Nanobody edits against a response regulator receiver domain

The target is a response regulator receiver domain-containing protein from Albimonas.

Target sequence: MTPIPLIALVDDDAPFLRAMESLMRALGWRAEGFSSAEGFLGSTARTEAACIVSDVQMPGMGGMELMRRLAAEGGGAPVILVTARTEARLDEEARAGGALCLLRKPVEPQALIDCVSRALDAA

Starting nanobody, numbered sequentially along its chain: QVQLQESGGGLVQPGGSLRLSCAASGSISSFFLLGWYRQAPGKQRELVAAIIGEDSLMYADSVKGRFTISRDNAKNTVYLQMNSLKPEDTAVYYCTAFSLEEQEQYWGQGTQVTVSS

The predicted pose of the binder on its target:
Amino acid sequence: MTPIPLIALVDDDAPFLRAMESLMRALGWRAEGFSSAEGFLGSTARTEAACIVSDVQMPGMGGMELMRRLAAEGGGAPVILVTARTEARLDEEARAGGALCLLRKPVEPQALIDCVSRALDAA
Amino acid sequence: QVQLQESGGGLVQPGGSLRLSCAASGSISSFFLLGWYRQAPGKQRELVAAIIGEDSLMYADSVKGRFTISRDNAKNTVYLQMNSLKPEDTAVYYCTAFSLEEQEQYWGQGTQVTVSS
Repeated sequence: MTPIPLIALVDDDAPFLRAMESLMRALGWRAEGFSSAEGFLGSTARTEAACIVSDVQMPGMGGMELMRRLAAEGGGAPVILVTARTEARLDEEARAGGALCLLRKPVEPQALIDCVSRALDAA
Repeated sequence: QVQLQESGGGLVQPGGSLRLSCAASGSISSFFLLGWYRQAPGKQRELVAAIIGEDSLMYADSVKGRFTISRDNAKNTVYLQMNSLKPEDTAVYYCTAFSLEEQEQYWGQGTQVTVSS
């Protein structure tokens, strides 16, 4: 029996975090929300998470830098980036940085679920 | 608020079949997720099958090809057809519904399925 995967959710928008946590749990996954990249990095979820969903723009460390830090650790969990920004270059920056997906806010729930499912299947 | 009530559980021999039903006290057409979880003694509750959005289906790997989830919106009922049952399928099965708008998950009280030779 495989353990239930943990989805880490990193976003400074608390209502959005709560909504995403509820959705992930409804799908049968464990979920833990973090209001900052720094909070996530200081937690046991840093090594336990099977998938990381992070906002690109946050106070302090943003999602692109979080992803870069995790890649430097070697073989971290897949990262899904979420953003309210509209610049087309972000798609290439996310891909070049190794993100599994870049999703635009307002996030379509099915699109997030599909990306998380892909992350968990690749693990 | 919606109430969910499971039925159709029971004792069955390995290789047998059961059909679980979940009757809802209100419309099921507005829920983002309709599904079945199960919990065996001493284990964590796990998702077995779900209908997501309008028609996307999700199954646990352990039940793919053996179980089929479906719904009848007119009867406000969700079904789980369980074929080729194994002793490992023994568990309490729970119906669930998740409202995306309310961010609320609803649960039934559970129905026991026992697969034993």

All structures and binding outcomes here are computer predictions, not measurements.

1. Q: What does Q105R, in the binder's CDR3 loop, do to the starting design? A: It is predicted to destabilize the complex. Gln105 rests against Ala26 on a target helix, whereas the arginine variant has no reliable placement. A longer, positively charged side chain may be a poor partner for alanine's methyl group, particularly with target Arg25 nearby. The starting design remains the baseline, the best design so far.

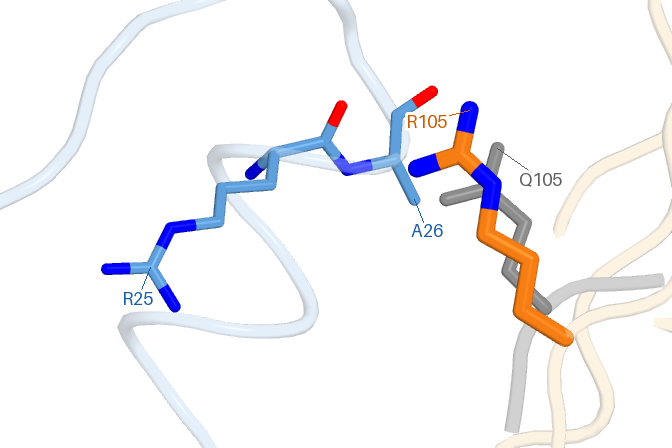
Q105R laid onto the earlier design's pose, with the old side chain in gray, the new one in orange, and target Arg25 and Ala26 in blue. Here and below, any dashes link polar atoms that lie close in one sampled model; the text goes by what most predictions agree on, which may be fewer bonds.

2. Q: How does an aromatic side chain fare at the same position, in Q105W? A: Predicted binding is reduced. Glutamine's contact with target Ala26 gives way to an uncertain binding arrangement. Tryptophan offers plenty of nonpolar surface, but its rigid double ring may be too bulky for this spot. The baseline keeps Gln105.

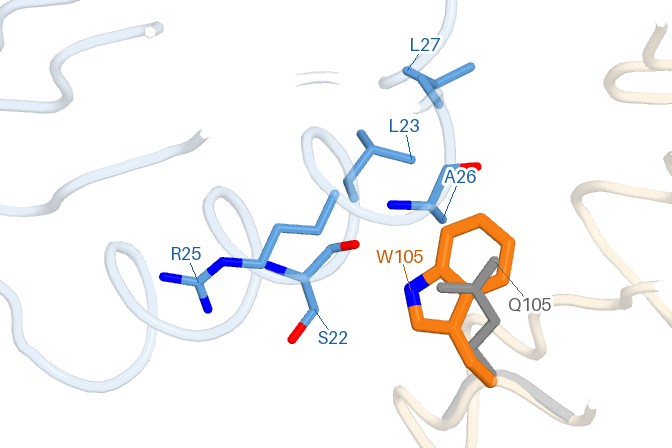
Q105W overlaid on the earlier design's pose, with target Ser22, Leu23, Arg25, Ala26 and Leu27.

3. Q: What follows when L100V shortens a side chain in the binder's CDR3? A: Computed binding goes down. Leu100 lies against target Pro109, and with valine the binder cannot be placed with confidence. Both residues are hydrophobic, so the likely difference is reach, as valine is a carbon shorter and may fall short of the proline ring. Leu100 stays.

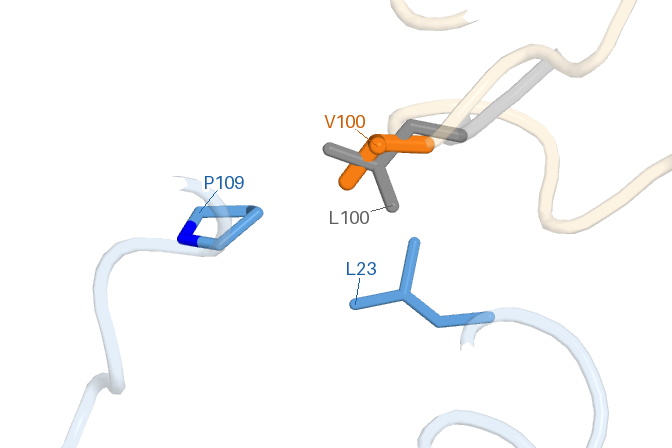
L100V beside target Leu23 and Pro109.

4. Q: In the binder's CDR1, F32M trades a ring for a flexible chain. What is the result? A: The variant is disfavored by the calculation. Phe32 covers a hydrophobic patch formed by target Leu23, Pro109 and Ile113, while methionine yields no dependable model of the complex. A broad, flat ring probably spans this patch better than a narrow chain does. The edit is dropped.

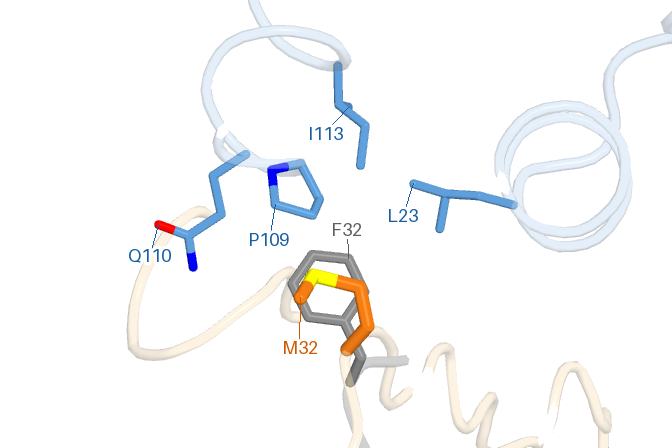
F32M with target Leu23, Pro109, Gln110 and Ile113.

5. Q: How does the complex respond to M58I, in the binder's CDR2? A: Predicted binding is reduced. Met58 leans on Trp29 in a target loop, but the isoleucine variant's position on the target is uncertain. Isoleucine branches next to the backbone and may be unable to follow the tryptophan surface as methionine does. The baseline is unchanged.

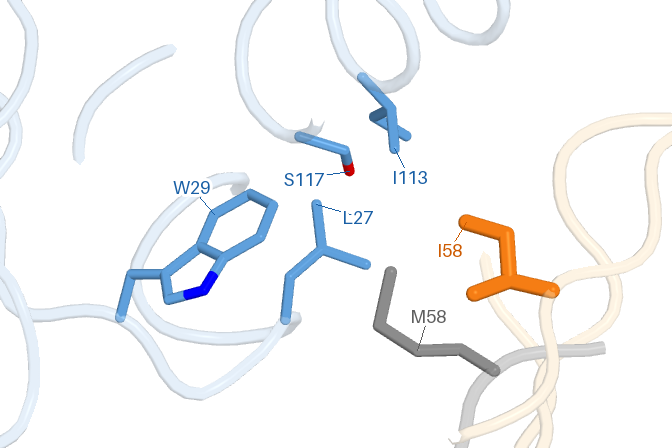
M58I near target Leu27, Trp29, Ile113 and Ser117.

6. Q: What happens when S56G removes a small side chain from the binder's CDR2? A: The edit is predicted to destabilize the complex. Ser56 only grazes target Gln110, yet the glycine variant lacks a trustworthy pose. So faint a contact hardly explains the result, although glycine might loosen the loop at this point. Ser56 is retained.

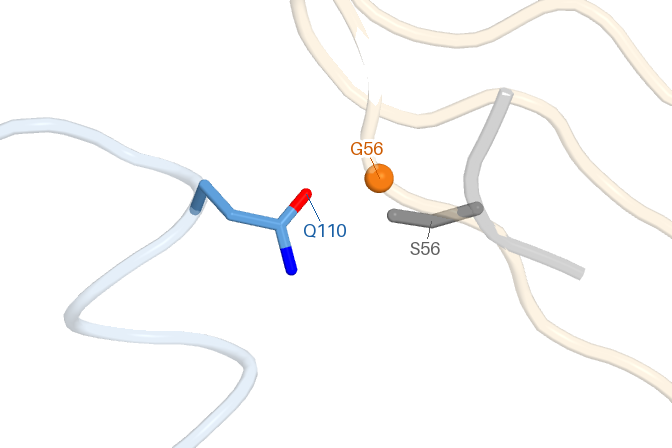
S56G next to target Gln110.

7. Q: What is the effect of placing a positive charge in the binder's CDR2 with M58K? A: Computed binding goes up. Where methionine sits against target Trp29, lysine only brushes Trp29 and Leu27, so closer packing does not account for the gain. One possibility is that lysine keeps a flexible, unbranched chain while offering the solvent a charged tip. The M58K variant becomes the baseline.

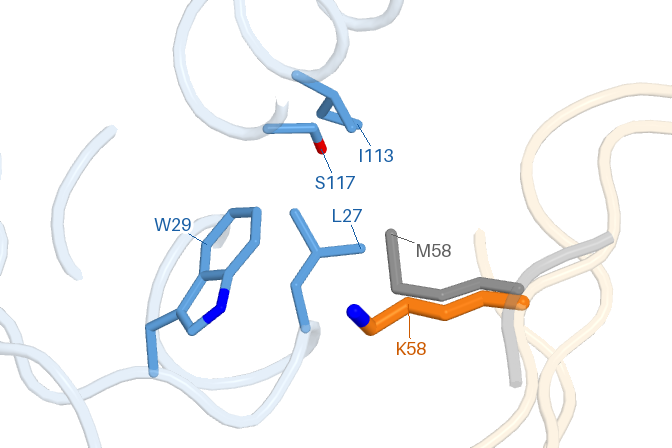
M58K with target Leu27, Trp29, Ile113 and Ser117.

8. Q: F32Y adds a hydroxyl to the ring in the binder's CDR1. How does this variant compare? A: Predicted binding is essentially unchanged. Tyrosine meets target Leu23, Pro109 and Ile113 just as phenylalanine does, and binder Leu33 picks up a contact with target Ala26. Taken with F32M, this suggests that the aromatic ring matters and the hydroxyl adds little. The baseline keeps Phe32.

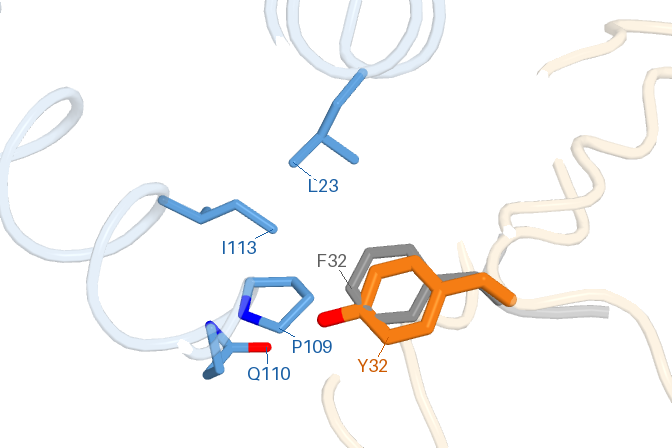
F32Y alongside target Leu23, Pro109, Gln110 and Ile113.

9. Q: What comes of F98A, which trims a ring in the binder's CDR3 to a methyl group? A: The calculation disfavors it. Phe98 lies across target Ser22, Leu23 and Ala26, whereas alanine makes no lasting contact and the binder shifts. Binder Leu33 exchanges target Leu27 for Ser22, and binder Leu47 and Ile52 gain contact with target Ala26. Meanwhile, Tyr37 in the binder's framework loses its hydrogen bonds to the backbone of target Ala26 and Gly28. The ring thus appears to help align the wider interface, and Phe98 stays.

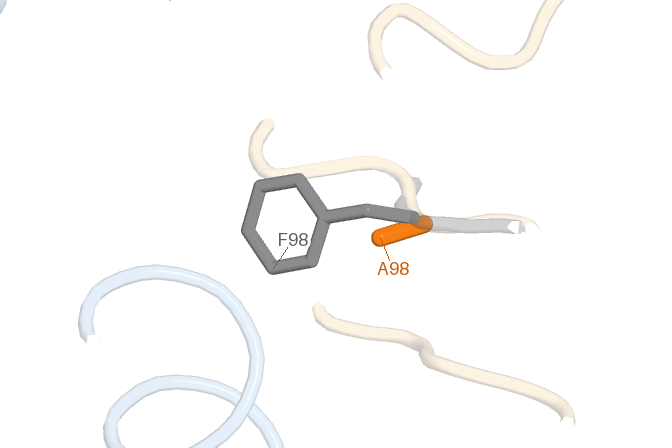
F98A with the old binder laid onto the new pose and no target residue close enough to be drawn.

10. Q: How does Q103E, which turns an amide into an acid in the binder's CDR3, affect the design? A: Computed binding goes down. Glutamine and glutamate both touch target Ala19, so the contacts leave the difference unexplained. A charged group may pay more than a neutral amide for shedding water beside a nonpolar residue. The edit is not carried forward.

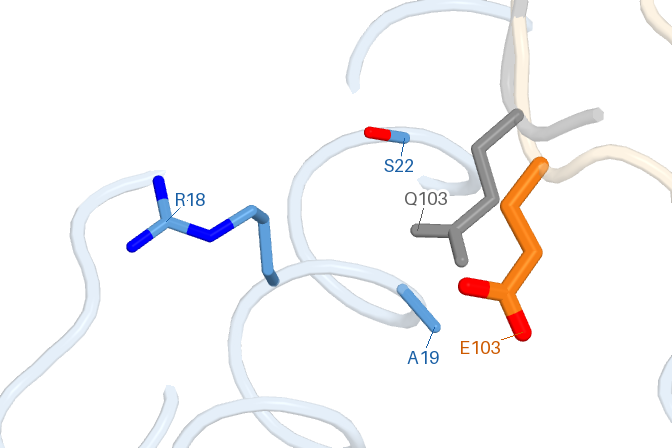
Q103E near target Arg18, Ala19 and Ser22.

11. Q: What does F98L do by putting an aliphatic side chain in place of the binder's CDR3 ring? A: Predicted binding is sharply reduced. Phenylalanine's packing against target Ser22, Leu23 and Ala26 is replaced by no well-defined arrangement. Hydrophobic character alone seems insufficient here, perhaps because leucine has no flat face to lay along the helix. The baseline retains Phe98.

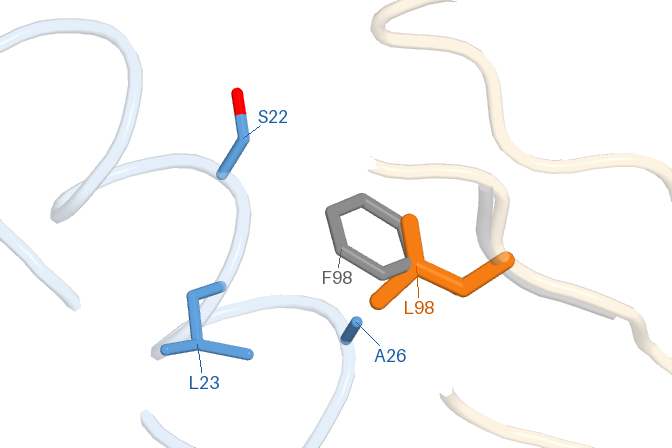
F98L superimposed on the earlier design's pose, with target Ser22, Leu23 and Ala26.

12. Q: D55G removes an acidic side chain from the binder's CDR2. What is the outcome? A: The edit is predicted to stabilize the complex. Neither aspartate nor glycine touches the target consistently, so no direct contact explains this. Losing a negative charge may help, or glycine may let the loop turn more comfortably, though S56G shows that glycine does not help throughout the loop. D55G joins M58K in the baseline.

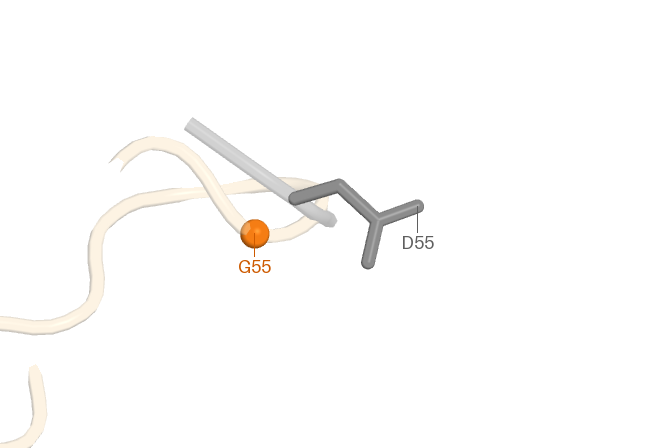
D55G, with no target residue near enough to be drawn.

13. Q: How does a polar amide fare in the binder's CDR3 with F98Q? A: It is strongly disfavored by the calculation. Phe98 covers target Ser22, Leu23 and Ala26, but the glutamine variant cannot be positioned reliably. A flexible, polar side chain is probably a poor substitute on this largely nonpolar stretch of helix. The baseline stands.

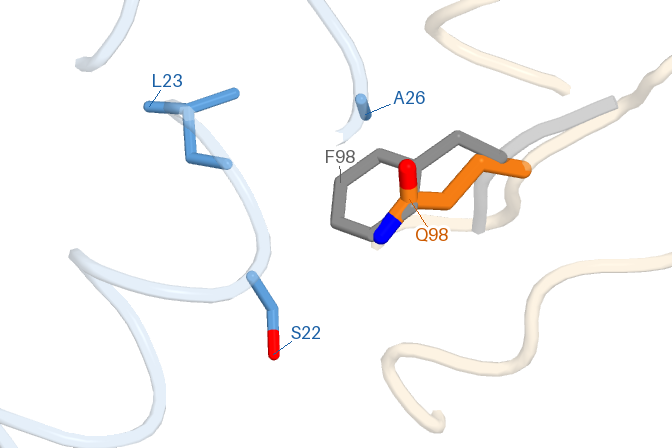
F98Q laid onto the earlier design's pose beside target Ser22, Leu23 and Ala26.

14. Q: What about a compact, branched side chain at that binder position, in F98V? A: Computed binding goes down steeply. No convincing pose emerges to replace the ring's fit against target Ser22, Leu23 and Ala26. Valine likely has neither the reach nor the shape required. Size cannot be the whole story, since the still smaller alanine brings a milder loss against its own baseline. The variant is set aside.

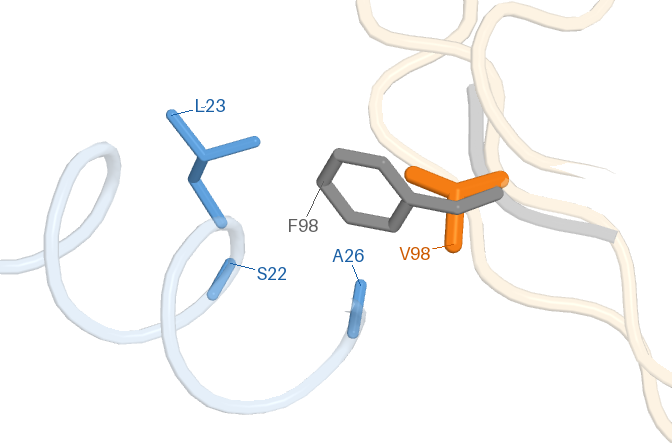
F98V overlaid on the earlier design's pose near target Ser22, Leu23 and Ala26.

15. Q: L33I moves the branch point of a side chain in the binder's CDR1. How does the design respond? A: Predicted binding is improved. Leucine contacts target Leu27, while isoleucine reaches both Leu27 and Ala26. Binder Lys58 also settles against target Trp29. Since the two isomers are alike in size and hydrophobicity, the gain plausibly comes from a closer match in shape to the end of the target helix. L33I enters the baseline.

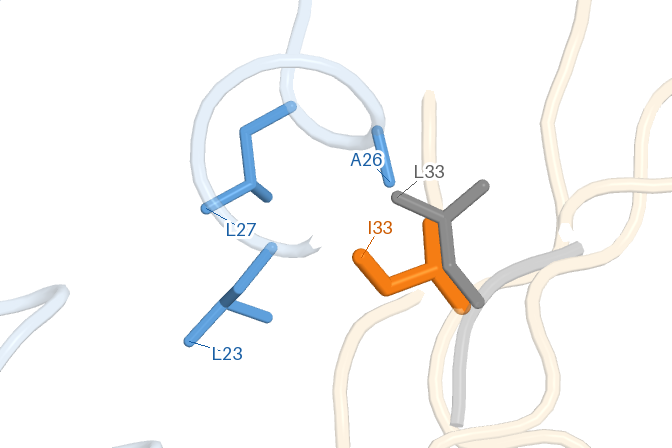
L33I with target Leu23, Ala26 and Leu27.

16. Q: What happens when K58W brings a large aromatic group into the binder's CDR2? A: It is predicted to destabilize the complex severely. Lys58 rests on target Trp29 in the baseline, but the new tryptophan holds no consistent contact with the target. Together with M58I, this suggests that the position suits a slender, flexible chain better than a branched or bulky one. Lys58 is kept.

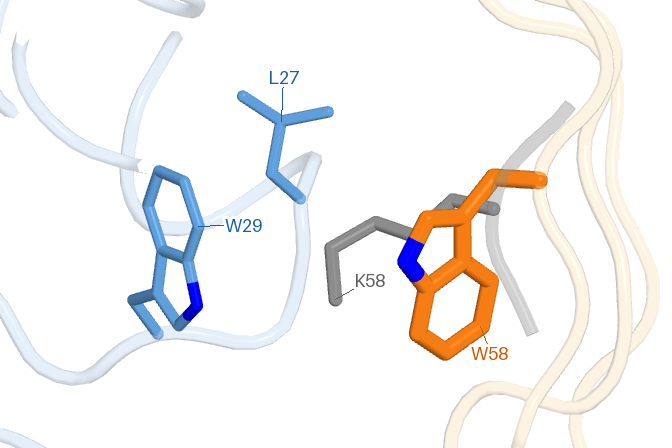
K58W beside target Leu27 and Trp29.

17. Q: What is the effect of enlarging the ring in the binder's CDR3 with F98W? A: Predicted binding is reduced. Tryptophan preserves the contacts with target Ser22, Leu23 and Ala26 and adds a hydrogen bond to Ser22, as does the backbone of binder Gln103. These contacts do not explain the loss. The larger ring may fit with some strain, or the new bonds may not repay the cost of removing water from polar groups. Phe98 remains in the baseline.

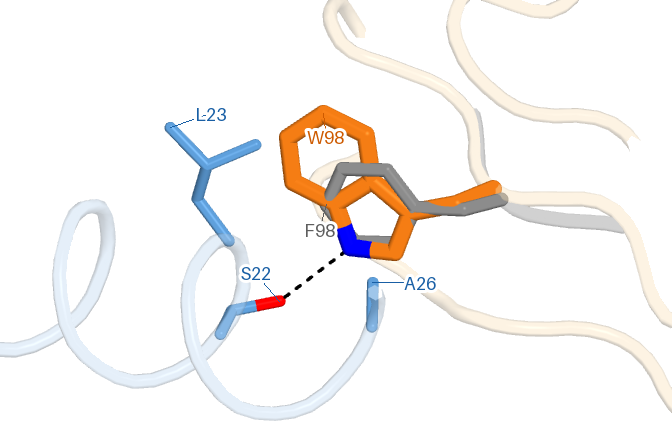
F98W with target Ser22, Leu23 and Ala26.

18. Q: Q105M exchanges an amide for a thioether in the binder's CDR3. How does it fare? A: The variant is favored by the calculation. Methionine lies against target Ala26, as glutamine does. With the partner unchanged, the likely benefit is a nonpolar chain of similar length that suits alanine's methyl group, without arginine's charge or tryptophan's bulk. Q105M is carried into the baseline.

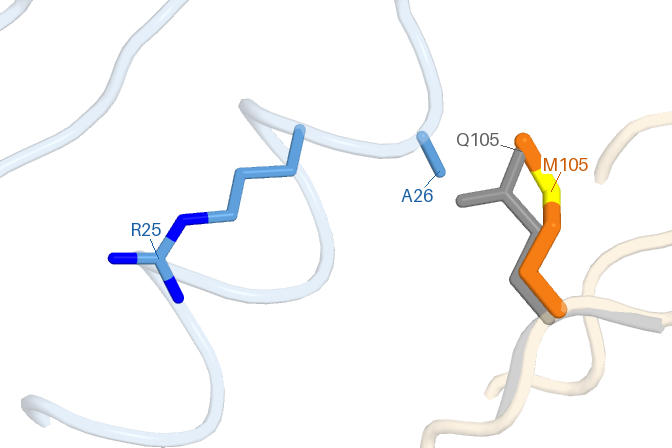
Q105M next to target Arg25 and Ala26.

19. Q: What does F98L do in the binder's CDR3 now that the baseline also carries D55G, L33I and Q105M? A: Computed binding again goes far down. Phe98 still spans target Ser22, Leu23 and Ala26, and leucine again leaves the binder's placement in doubt. The edits elsewhere apparently cannot make up for the missing ring, so the baseline is kept.

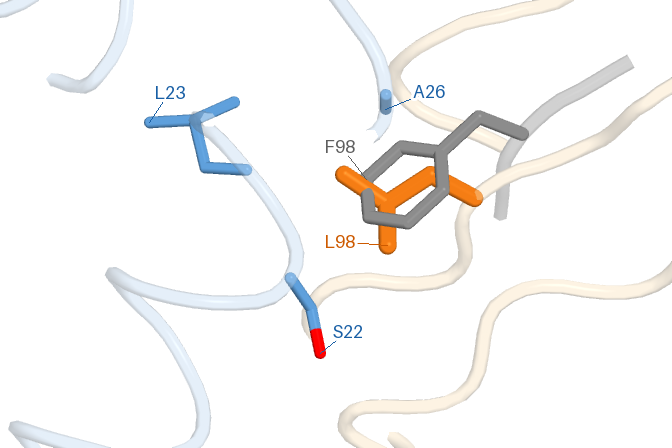
F98L placed on the earlier design's pose, with target Ser22, Leu23 and Ala26.

The best design overall combines L33I, D55G, M58K and Q105M. Its predicted binding is greatly improved over the start, and its interface is modelled with confidence.

Final nanobody sequence: QVQLQESGGGLVQPGGSLRLSCAASGSISSFFILGWYRQAPGKQRELVAAIIGEGSLKYADSVKGRFTISRDNAKNTVYLQMNSLKPEDTAVYYCTAFSLEEQEMYWGQGTQVTVSS

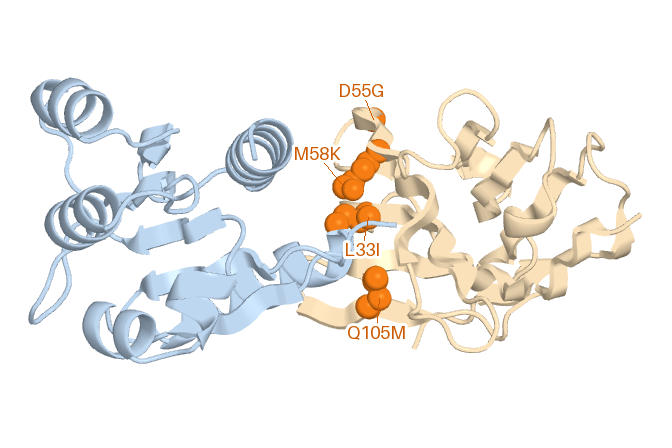
The whole final complex, with the target in pale blue, the binder in pale orange and the side chains that differ from the start as orange spheres.

The predictions favor a binder that lays well-fitted nonpolar side chains along the target helix from Ala19 to Leu27 and over neighboring Pro109 and Ile113. Binder position 98 calls for phenylalanine, which outperforms every replacement tried against target Ser22, Leu23 and Ala26. Binder position 32 takes an aromatic ring, either phenylalanine or tyrosine, and position 100 does better with leucine than valine against target Pro109. Around target Ala26, the preferred binder residues are Ile33 and Met105. Elsewhere on the binder, the calculation favors flexible Lys58 beside target Trp29, neutral Gln103 beside target Ala19, and Gly55, which makes no steady contact.

Other binder residues support the modelled interface, although no variant tests them. Tyr37 hydrogen bonds to the backbone of target Arg25, Ala26 and Gly28, binder Leu47 and Ile52 meet target Leu27, and binder Gln44 touches target Ile4.

On the binder, the predictions argue against shrinking or enlarging Phe98, giving up the ring at 32, or shortening Leu100. They also disfavor isoleucine or tryptophan at 58, arginine or tryptophan at 105, glutamate at 103 and glycine at 56. Across these variants, predicted binding seems to depend more on matching the shape of this mostly nonpolar surface than on adding bulk or hydrogen bonds.